Client: The target is a SnoaL-like domain-containing protein: MNDSDAIVATALDYFEGWYDADLARVDRALHPQLAKRHAARVSGHDPGVTTKERLLELVRGGGGAEDKTQDPIEVAVVDIHHDIAAAVVRSAQYREYLHLLRTADGRWEIVNAFWQFTDPDQALPE

The starting nanobody, numbered sequentially along its chain, is: QVQLQESGGGLVQAGGSLRLSCAASERLSDRSAVGWFRQAPGREREFLAQIQLMFEIKYYAESVKDRTTISRDNAKNTVYLEMNNLNADDTGIYFCAAAKNWRSLKQEKYDYWGQGTQVTVSS

This is the structural model for those sequences.
């Protein structure tokens, strides 16, 4: 499996695992020191940090499954440099910019995720 | 049935700060949101702030955003409202409320309400 395919596989484990409540897929996609940060147009606030532990807790609770649609998940590998990579993932609800780190066994794990809702008003009141 | 309990009200000096707590009787779902409202005497209840529990996404009423912070402790059952630089117009009954779905900031979309806690700002 080439690096581009392996990165896509990790991104799909993350996004499909989130929507399918598949704890094992999400767990293997994420580096232990994951920092996931949301961008919001909220006055005066820095992006918060969702840790791997918190995200796995959300997966156990089915946090993403209620939002699952038939829309495709699109992955674009932006750059690969030796042991680091950048990718973009798009789904119906999320746009995420990923940084990935190669593991010793040739897989890739997500170290950073910087994200926004695809429609920023989707999370706002009517 | 979830019950919400506000605490931290009372008498506060003008120019001072308040920190209110909203404790839930049981864990709220991650799809839930917690909001804070207040009602001054003779006025309608007004929205102050909301936190969406899943990713701790926060929204503030424009009138108070520069001096208000909503937060959640690590225990996850308690949400706080902090407000600085208080004046007499901040006197009122402060309510917390929880919504099953975080898509609404309007009070008629909140499913559970606390009893309220009185805040009185003195000169």
């Amino acid at each position: 499996m080439n690096d581009s395919d392996a990165i896509v596989a990790t991104a799909l484990d993350y996004f499909e695992g989130w929507y399918d409540a598949d704890l094992a897929r999400v767990d293997r996609a994420l580096h232990p020191q994951l920092a996931k940060r949301h961008a919001a147009r909220v006055s005066g606030h820095d992006p918060g940090v969702t840790t791997k532990e918190r995200l796995l807790e959300l997966v156990r609770g089915g946090g993403g499954a209620e939002d699952k649609t038939q829309d495709p998940i699109e992955v674009a590998v932006v750059d690969i440099h030796h042991d680091i990579a950048a990718a973009v993932v798009r789904s119906a609800q999320y746009r995420e910019y990923l940084h990935l780190l190669r593991t010793a066994d040739g897989r890739w794990e997500i170290v950073n995720a910087f994200w926004q809702f695809t429609d920023p008003d989707q999370a706002l009141p009517e | 049935q979830v019950q919400l309990q506000e605490s931290g009200g009372g008498l506060v000096q003008a120019g001072g700060s308040l920190r209110l707590s909203c404790a839930a009787s049981e864990r709220l779902s991650d799809r839930s949101a917690v909001g804070w409202f207040r009602q001054a005497p003779g006025r309608e209840r007004e929205f102050l702030a909301q936190i969406q529990l899943m990713f701790e996404i926060k929204y503030y009423a424009e009138s108070v955003k520069d001096r208000t912070t909503i937060s959640r402790d690590n225990a996850k059952n308690t949400v706080y409202l902090e407000m600085n630089n208080l004046n007499a117009d901040d006197t009122g009954i402060y309510f917390c409320a929880a919504a099953k779905n975080w898509r609404s900031l309007k009070q008629e979309k909140y499913d559970y309400w606390g009893q309220g806690t009185q805040v009185t700002v003195s000169s």

Consultant: Every structure and outcome here is a computed prediction, not a measurement.

Client: What do R31L and S104G do to the binder?

Consultant: They make it far less likely to bind, by the model. Arg31 in CDR1 forms salt bridges with the target's Glu66 and Asp67, which leucine cannot do, while Ser104 in CDR3 only grazes target Pro125. The lost charge is the likelier cause, but the mutant cannot be placed reliably.

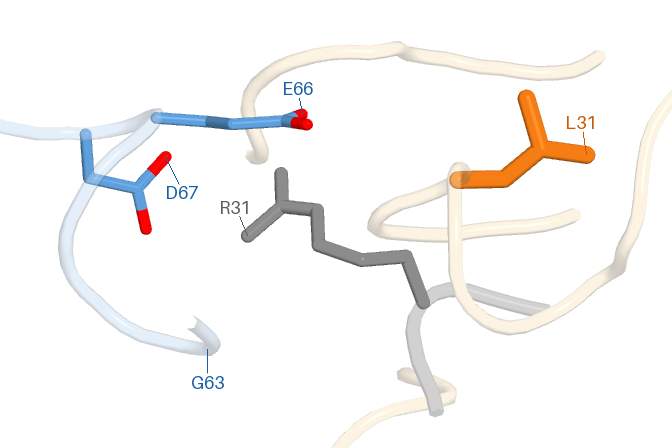
R31L, with the old side chain in gray, the new in orange, and target Gly63, Glu66 and Asp67 in blue. Throughout, dashed lines are the polar contacts of just the one model drawn; a bond that most other predictions lack is treated as absent in the text.

Client: What about D30R with S104D?

Consultant: The model rates binding less likely. Asp30 in CDR1 pairs with target Arg54 and rests against Leu58. Arg30 instead contacts target Gly61 and Gly63, perhaps repelled by Arg54, and the binder shifts. Asp104 makes no lasting contact.

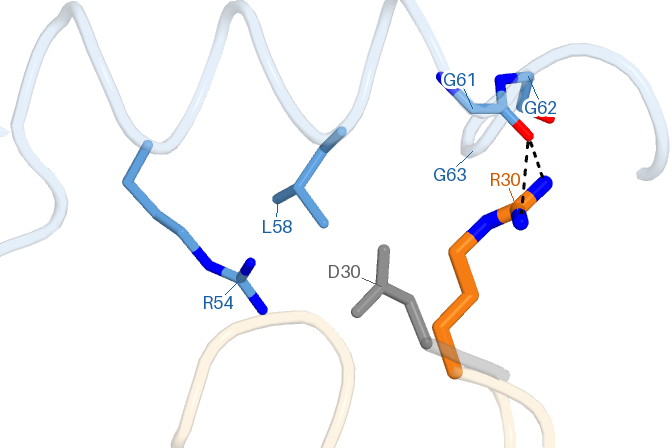
D30R beside target Arg54, Leu58, Gly61 and Gly63.

Client: And R31L with F55L?

Consultant: Binding becomes far less likely in the model, with no dependable arrangement of the complex. Phe55 in CDR2 nestles among the target's Trp18, Lys36, Leu58 and Trp115. Leucine may underfill that largely hydrophobic pocket, though losing Arg31's charge could also explain the result.

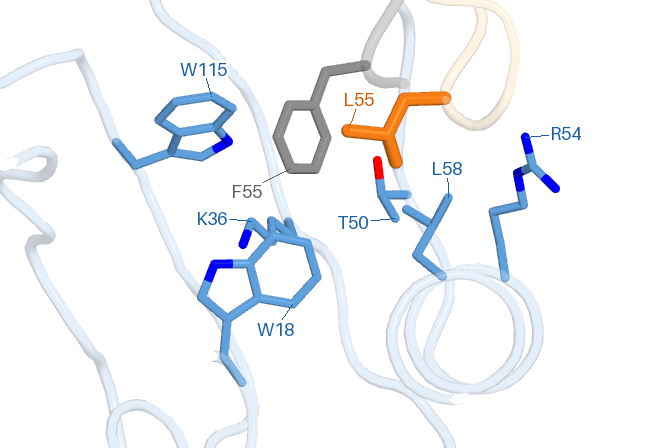
F55L among target Trp18, Lys36, Leu58 and Trp115.

Client: How do M54Y and R103N fare?

Consultant: This mutant is predicted to be far less likely to bind. Met54 in CDR2 lies against target Trp18, Leu58 and Gly63, and Arg103 in CDR3 hydrogen-bonds to the backbone of target Gln122. Tyrosine may be too bulky, or asparagine too short, but there is no trustworthy structure to tell which.

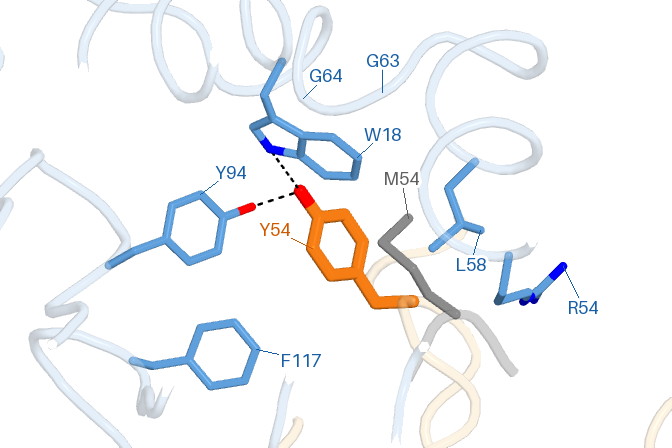
M54Y near target Trp18, Arg54, Leu58 and Gly63.

Client: What happens with R31S and Q52F?

Consultant: The modelled chance of binding falls sharply, and the binder's position is uncertain. Serine cannot replace Arg31's salt bridges. In CDR2, phenylalanine cannot make Gln52's hydrogen bond to the backbone of target Ala123. Either change could contribute.

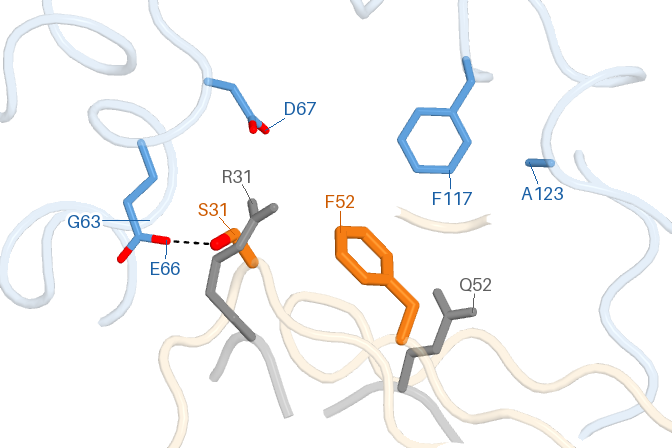
R31S and Q52F with target Glu66, Asp67, Phe117 and Ala123.

Client: And L53D with F55M?

Consultant: Far less likely to bind, says the model, which finds no convincing fit. Leu53 in CDR2 hydrogen-bonds to target Arg54 through its backbone, so that contact says little about the side chain needed. Methionine at 55 stays hydrophobic but lacks the flat ring that probably suits the target's tryptophans.

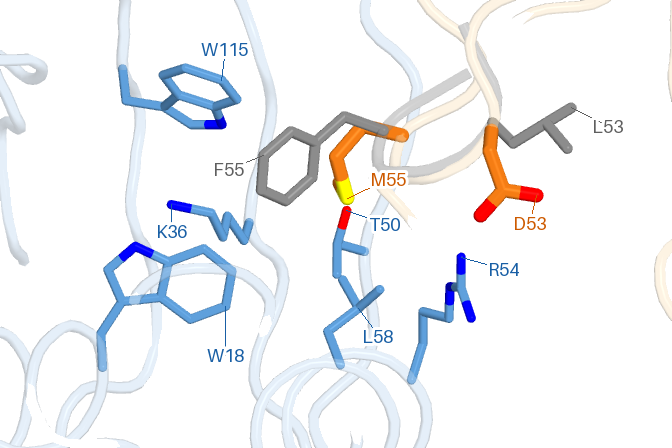
F55M and L53D laid onto the earlier design's pose, with target Trp18, Arg54, Leu58 and Trp115.

Client: Suppose R31N accompanies F55L.

Consultant: By the model, binding is again far less likely, with no reliable placement. Asparagine is polar but short and uncharged, a poor substitute for arginine opposite acidic residues. Phe55's ring goes too, so the effects cannot be separated.

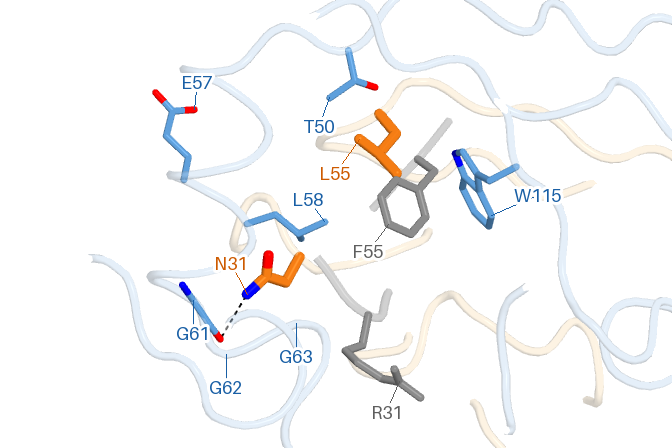
F55L and R31N with target Thr50, Leu58, Gly63 and Trp115.

Client: What of D30G and Y59H?

Consultant: They lower the predicted likelihood of binding. Glycine gives up Asp30's contacts with target Arg54 and Leu58. In CDR2, Tyr59 leans on target Leu124, whereas histidine only brushes His38, Ala40 and Gln122. The binder shifts, and new CDR3 contacts with target Phe117 and Ala123 apparently fail to compensate.

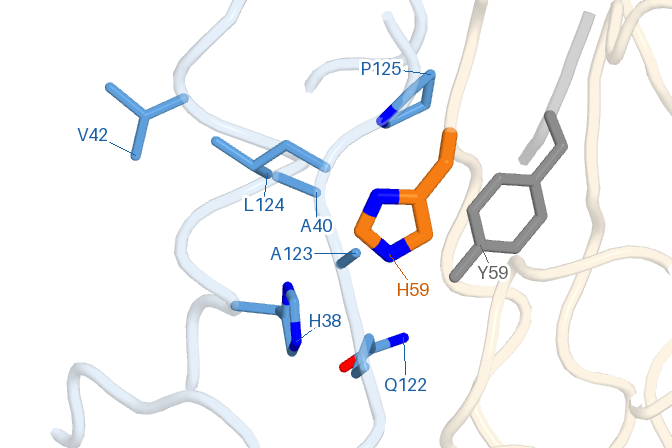
Y59H near target His38, Ala40, Gln122 and Leu124.

Client: How about R31Y with L105E?

Consultant: The model finds this mutant far less likely to bind and cannot position it with confidence. Leu105 in CDR3 has no stable target contact to lose, so suspicion falls on Arg31's missing salt bridges, although the new glutamate could do its own harm.

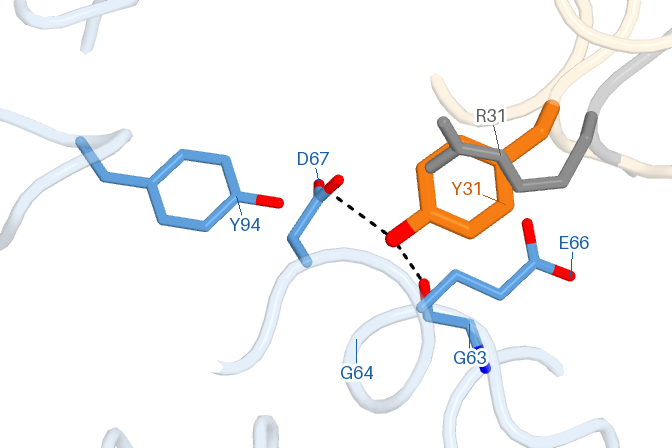
R31Y beside target Glu66, Asp67 and Tyr94.

Client: And D30E with I57Y?

Consultant: Binding is less likely, according to the model. Glu30 keeps the contacts with target Arg54 and Leu58. In CDR2, Ile57 sits against target His38 and Phe117, while tyrosine keeps His38 but trades Phe117 for Ala40 and Val42. That trade may be the cost, though glutamate's extra length could also matter.

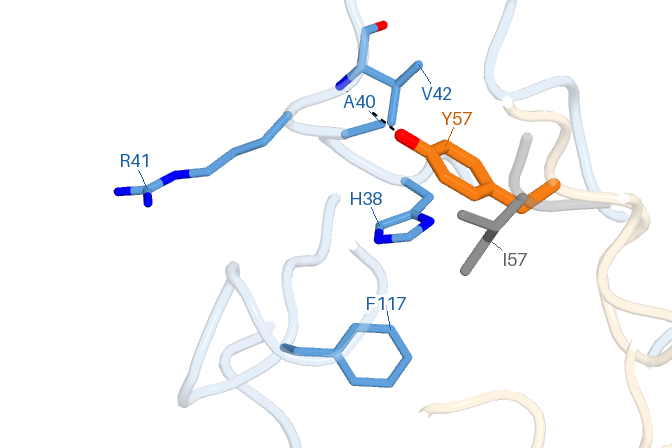
I57Y with target His38, Ala40, Val42 and Phe117.

Client: What do R27T and K58P do?

Consultant: They make the nanobody more likely to bind, by the model, and both carry forward in the best design so far. Arg27 in CDR1 pairs with target Glu57 but also lies near the positive Arg54, and threonine gives up both interactions. In CDR2, Lys58 skims target His45, while proline lightly touches Ala40 and Arg41. Framework Thr69 gains contact with His45, and binder Leu53 loses its backbone hydrogen bond. Less repulsion or a stiffer loop could explain the gain.

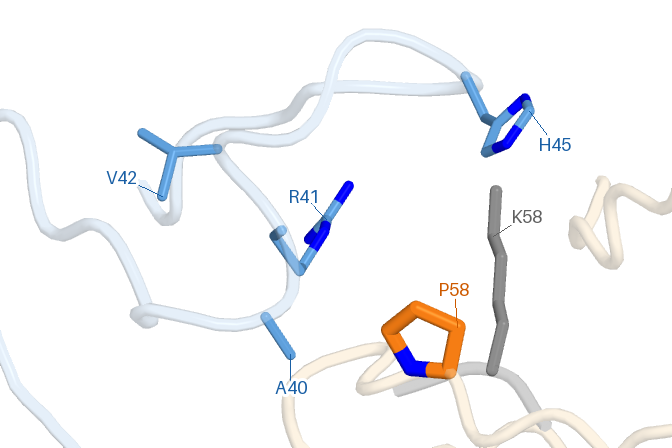
K58P near target Ala40, Arg41 and His45.

Client: On that design, what about F55G and W102L?

Consultant: The predicted likelihood of binding drops steeply, leaving no credible placement. Glycine removes the ring from Phe55's pocket, which here also includes target Thr50 and Leu55. In CDR3, Trp102 lies against target Phe117 and Pro125, and leucine offers less surface. Both mutations plausibly cost hydrophobic packing.

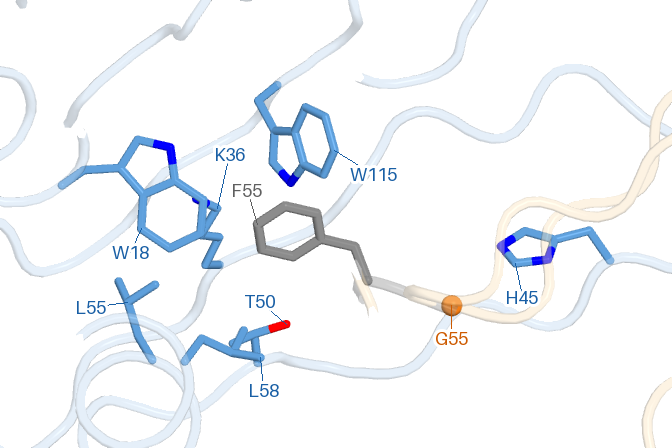
F55G among target Trp18, Lys36, Leu55, Leu58 and Trp115.

Client: And D30Y with E108Q?

Consultant: The model judges it less likely to bind than the best design so far. Tyr30 still touches target Leu58 but loses the salt bridge to Arg54, the likelier cause. In CDR3, Glu108 only grazes target Pro125 and Glu126, and glutamine makes no persistent contact.

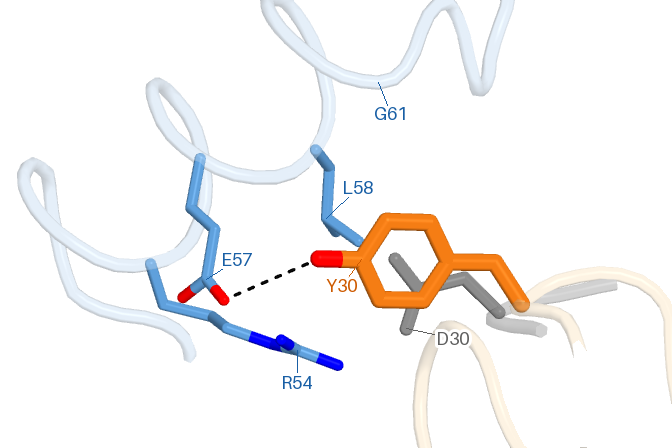
D30Y beside target Arg54, Glu57 and Leu58.

Client: What comes of Q52L with E108R?

Consultant: Binding becomes more likely in the model, so both join the best design so far. By now Gln52 only brushes target Phe117 and Ala123, and leucine settles against both, suiting their nonpolar surfaces. Arg108 holds no contact, though it may ease repulsion from target Glu126. Binder Asn101 gains a hydrogen bond to target Glu66, while Met54 loses its backbone bond to target Arg54. Leucine's packing is a plausible explanation, but neither mutation appears alone.

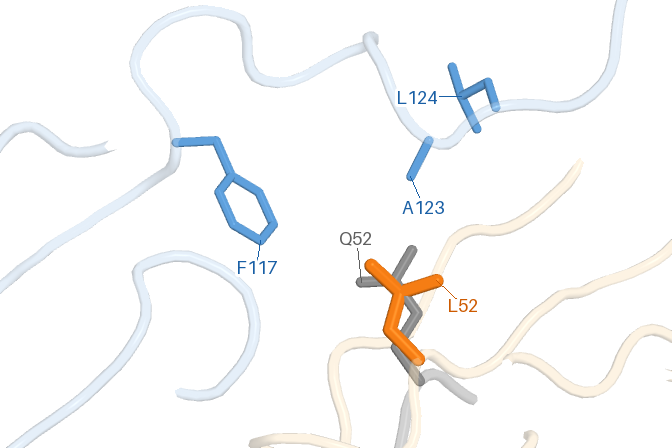
Q52L with target Phe117, Ala123 and Leu124.

Client: How about D30S with F55W?

Consultant: That pair leaves the binder less likely to bind, by the model. Tryptophan stays in the pocket, exchanging target Thr50 for Phe117, while binder Pro58 loses its packing against target Ala40. Ser30 drops the salt bridge to target Arg54 and scarcely reaches Leu58. That loss could suffice, so the larger ring's effect is unclear.

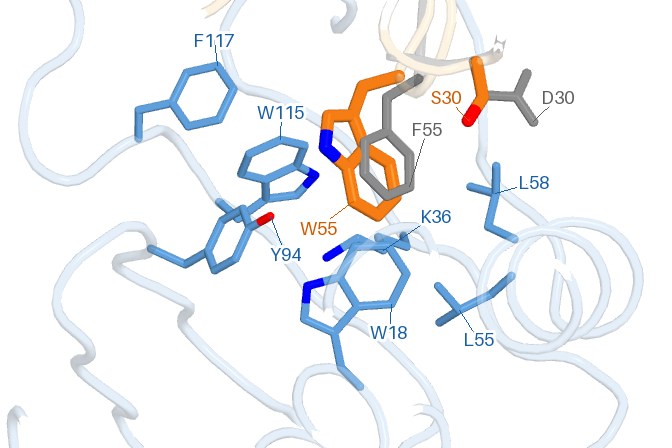
F55W and D30S with target Trp18, Leu58, Trp115 and Phe117.

Client: Which design is best overall?

Consultant: The one carrying R27T, Q52L, K58P and E108R. The model rates it far more likely to bind than the start, with moderate confidence in its interface: QVQLQESGGGLVQAGGSLRLSCAASETLSDRSAVGWFRQAPGREREFLAQILLMFEIPYYAESVKDRTTISRDNAKNTVYLEMNNLNADDTGIYFCAAAKNWRSLKQRKYDYWGQGTQVTVSS

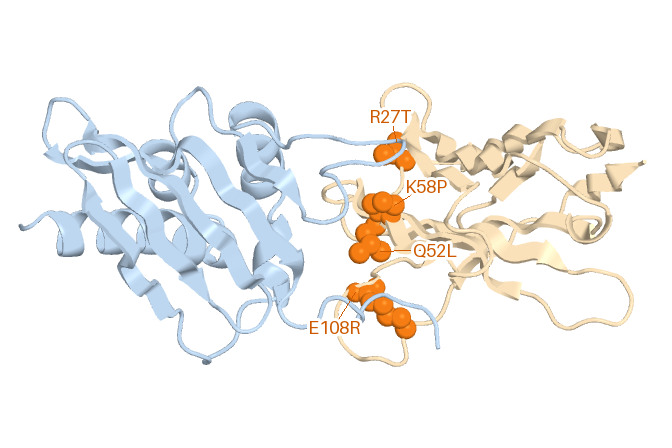
The final complex, with the target in pale blue, the binder in pale orange and the mutated side chains as orange spheres.

Client: What does this target want from a binder?

Consultant: The predictions favor a hydrophobic CDR2 flanked by matched charges. Binder Phe55 fills the pocket by target Trp18 and Trp115, flexible Met54 lies against Trp18 and Leu58, and Leu52 and Ile57 cover target Phe117 along with CDR3's Trp102. In CDR1, they favor acidic Asp30 opposite target Arg54, and basic Arg31 opposite Glu66 and Asp67. In the final model, binder Glu56 and Arg103 add salt bridges to target Arg41 and Asp67, respectively. Neutral Thr27 with Pro58 is also favored, as is Arg108 with Leu52.

They disfavor mutants that remove the charge at binder position 30 or 31, lose the ring at 55, or put tyrosine at 54 or 57. Because every mutation comes paired with another, these preferences for single positions remain inferences.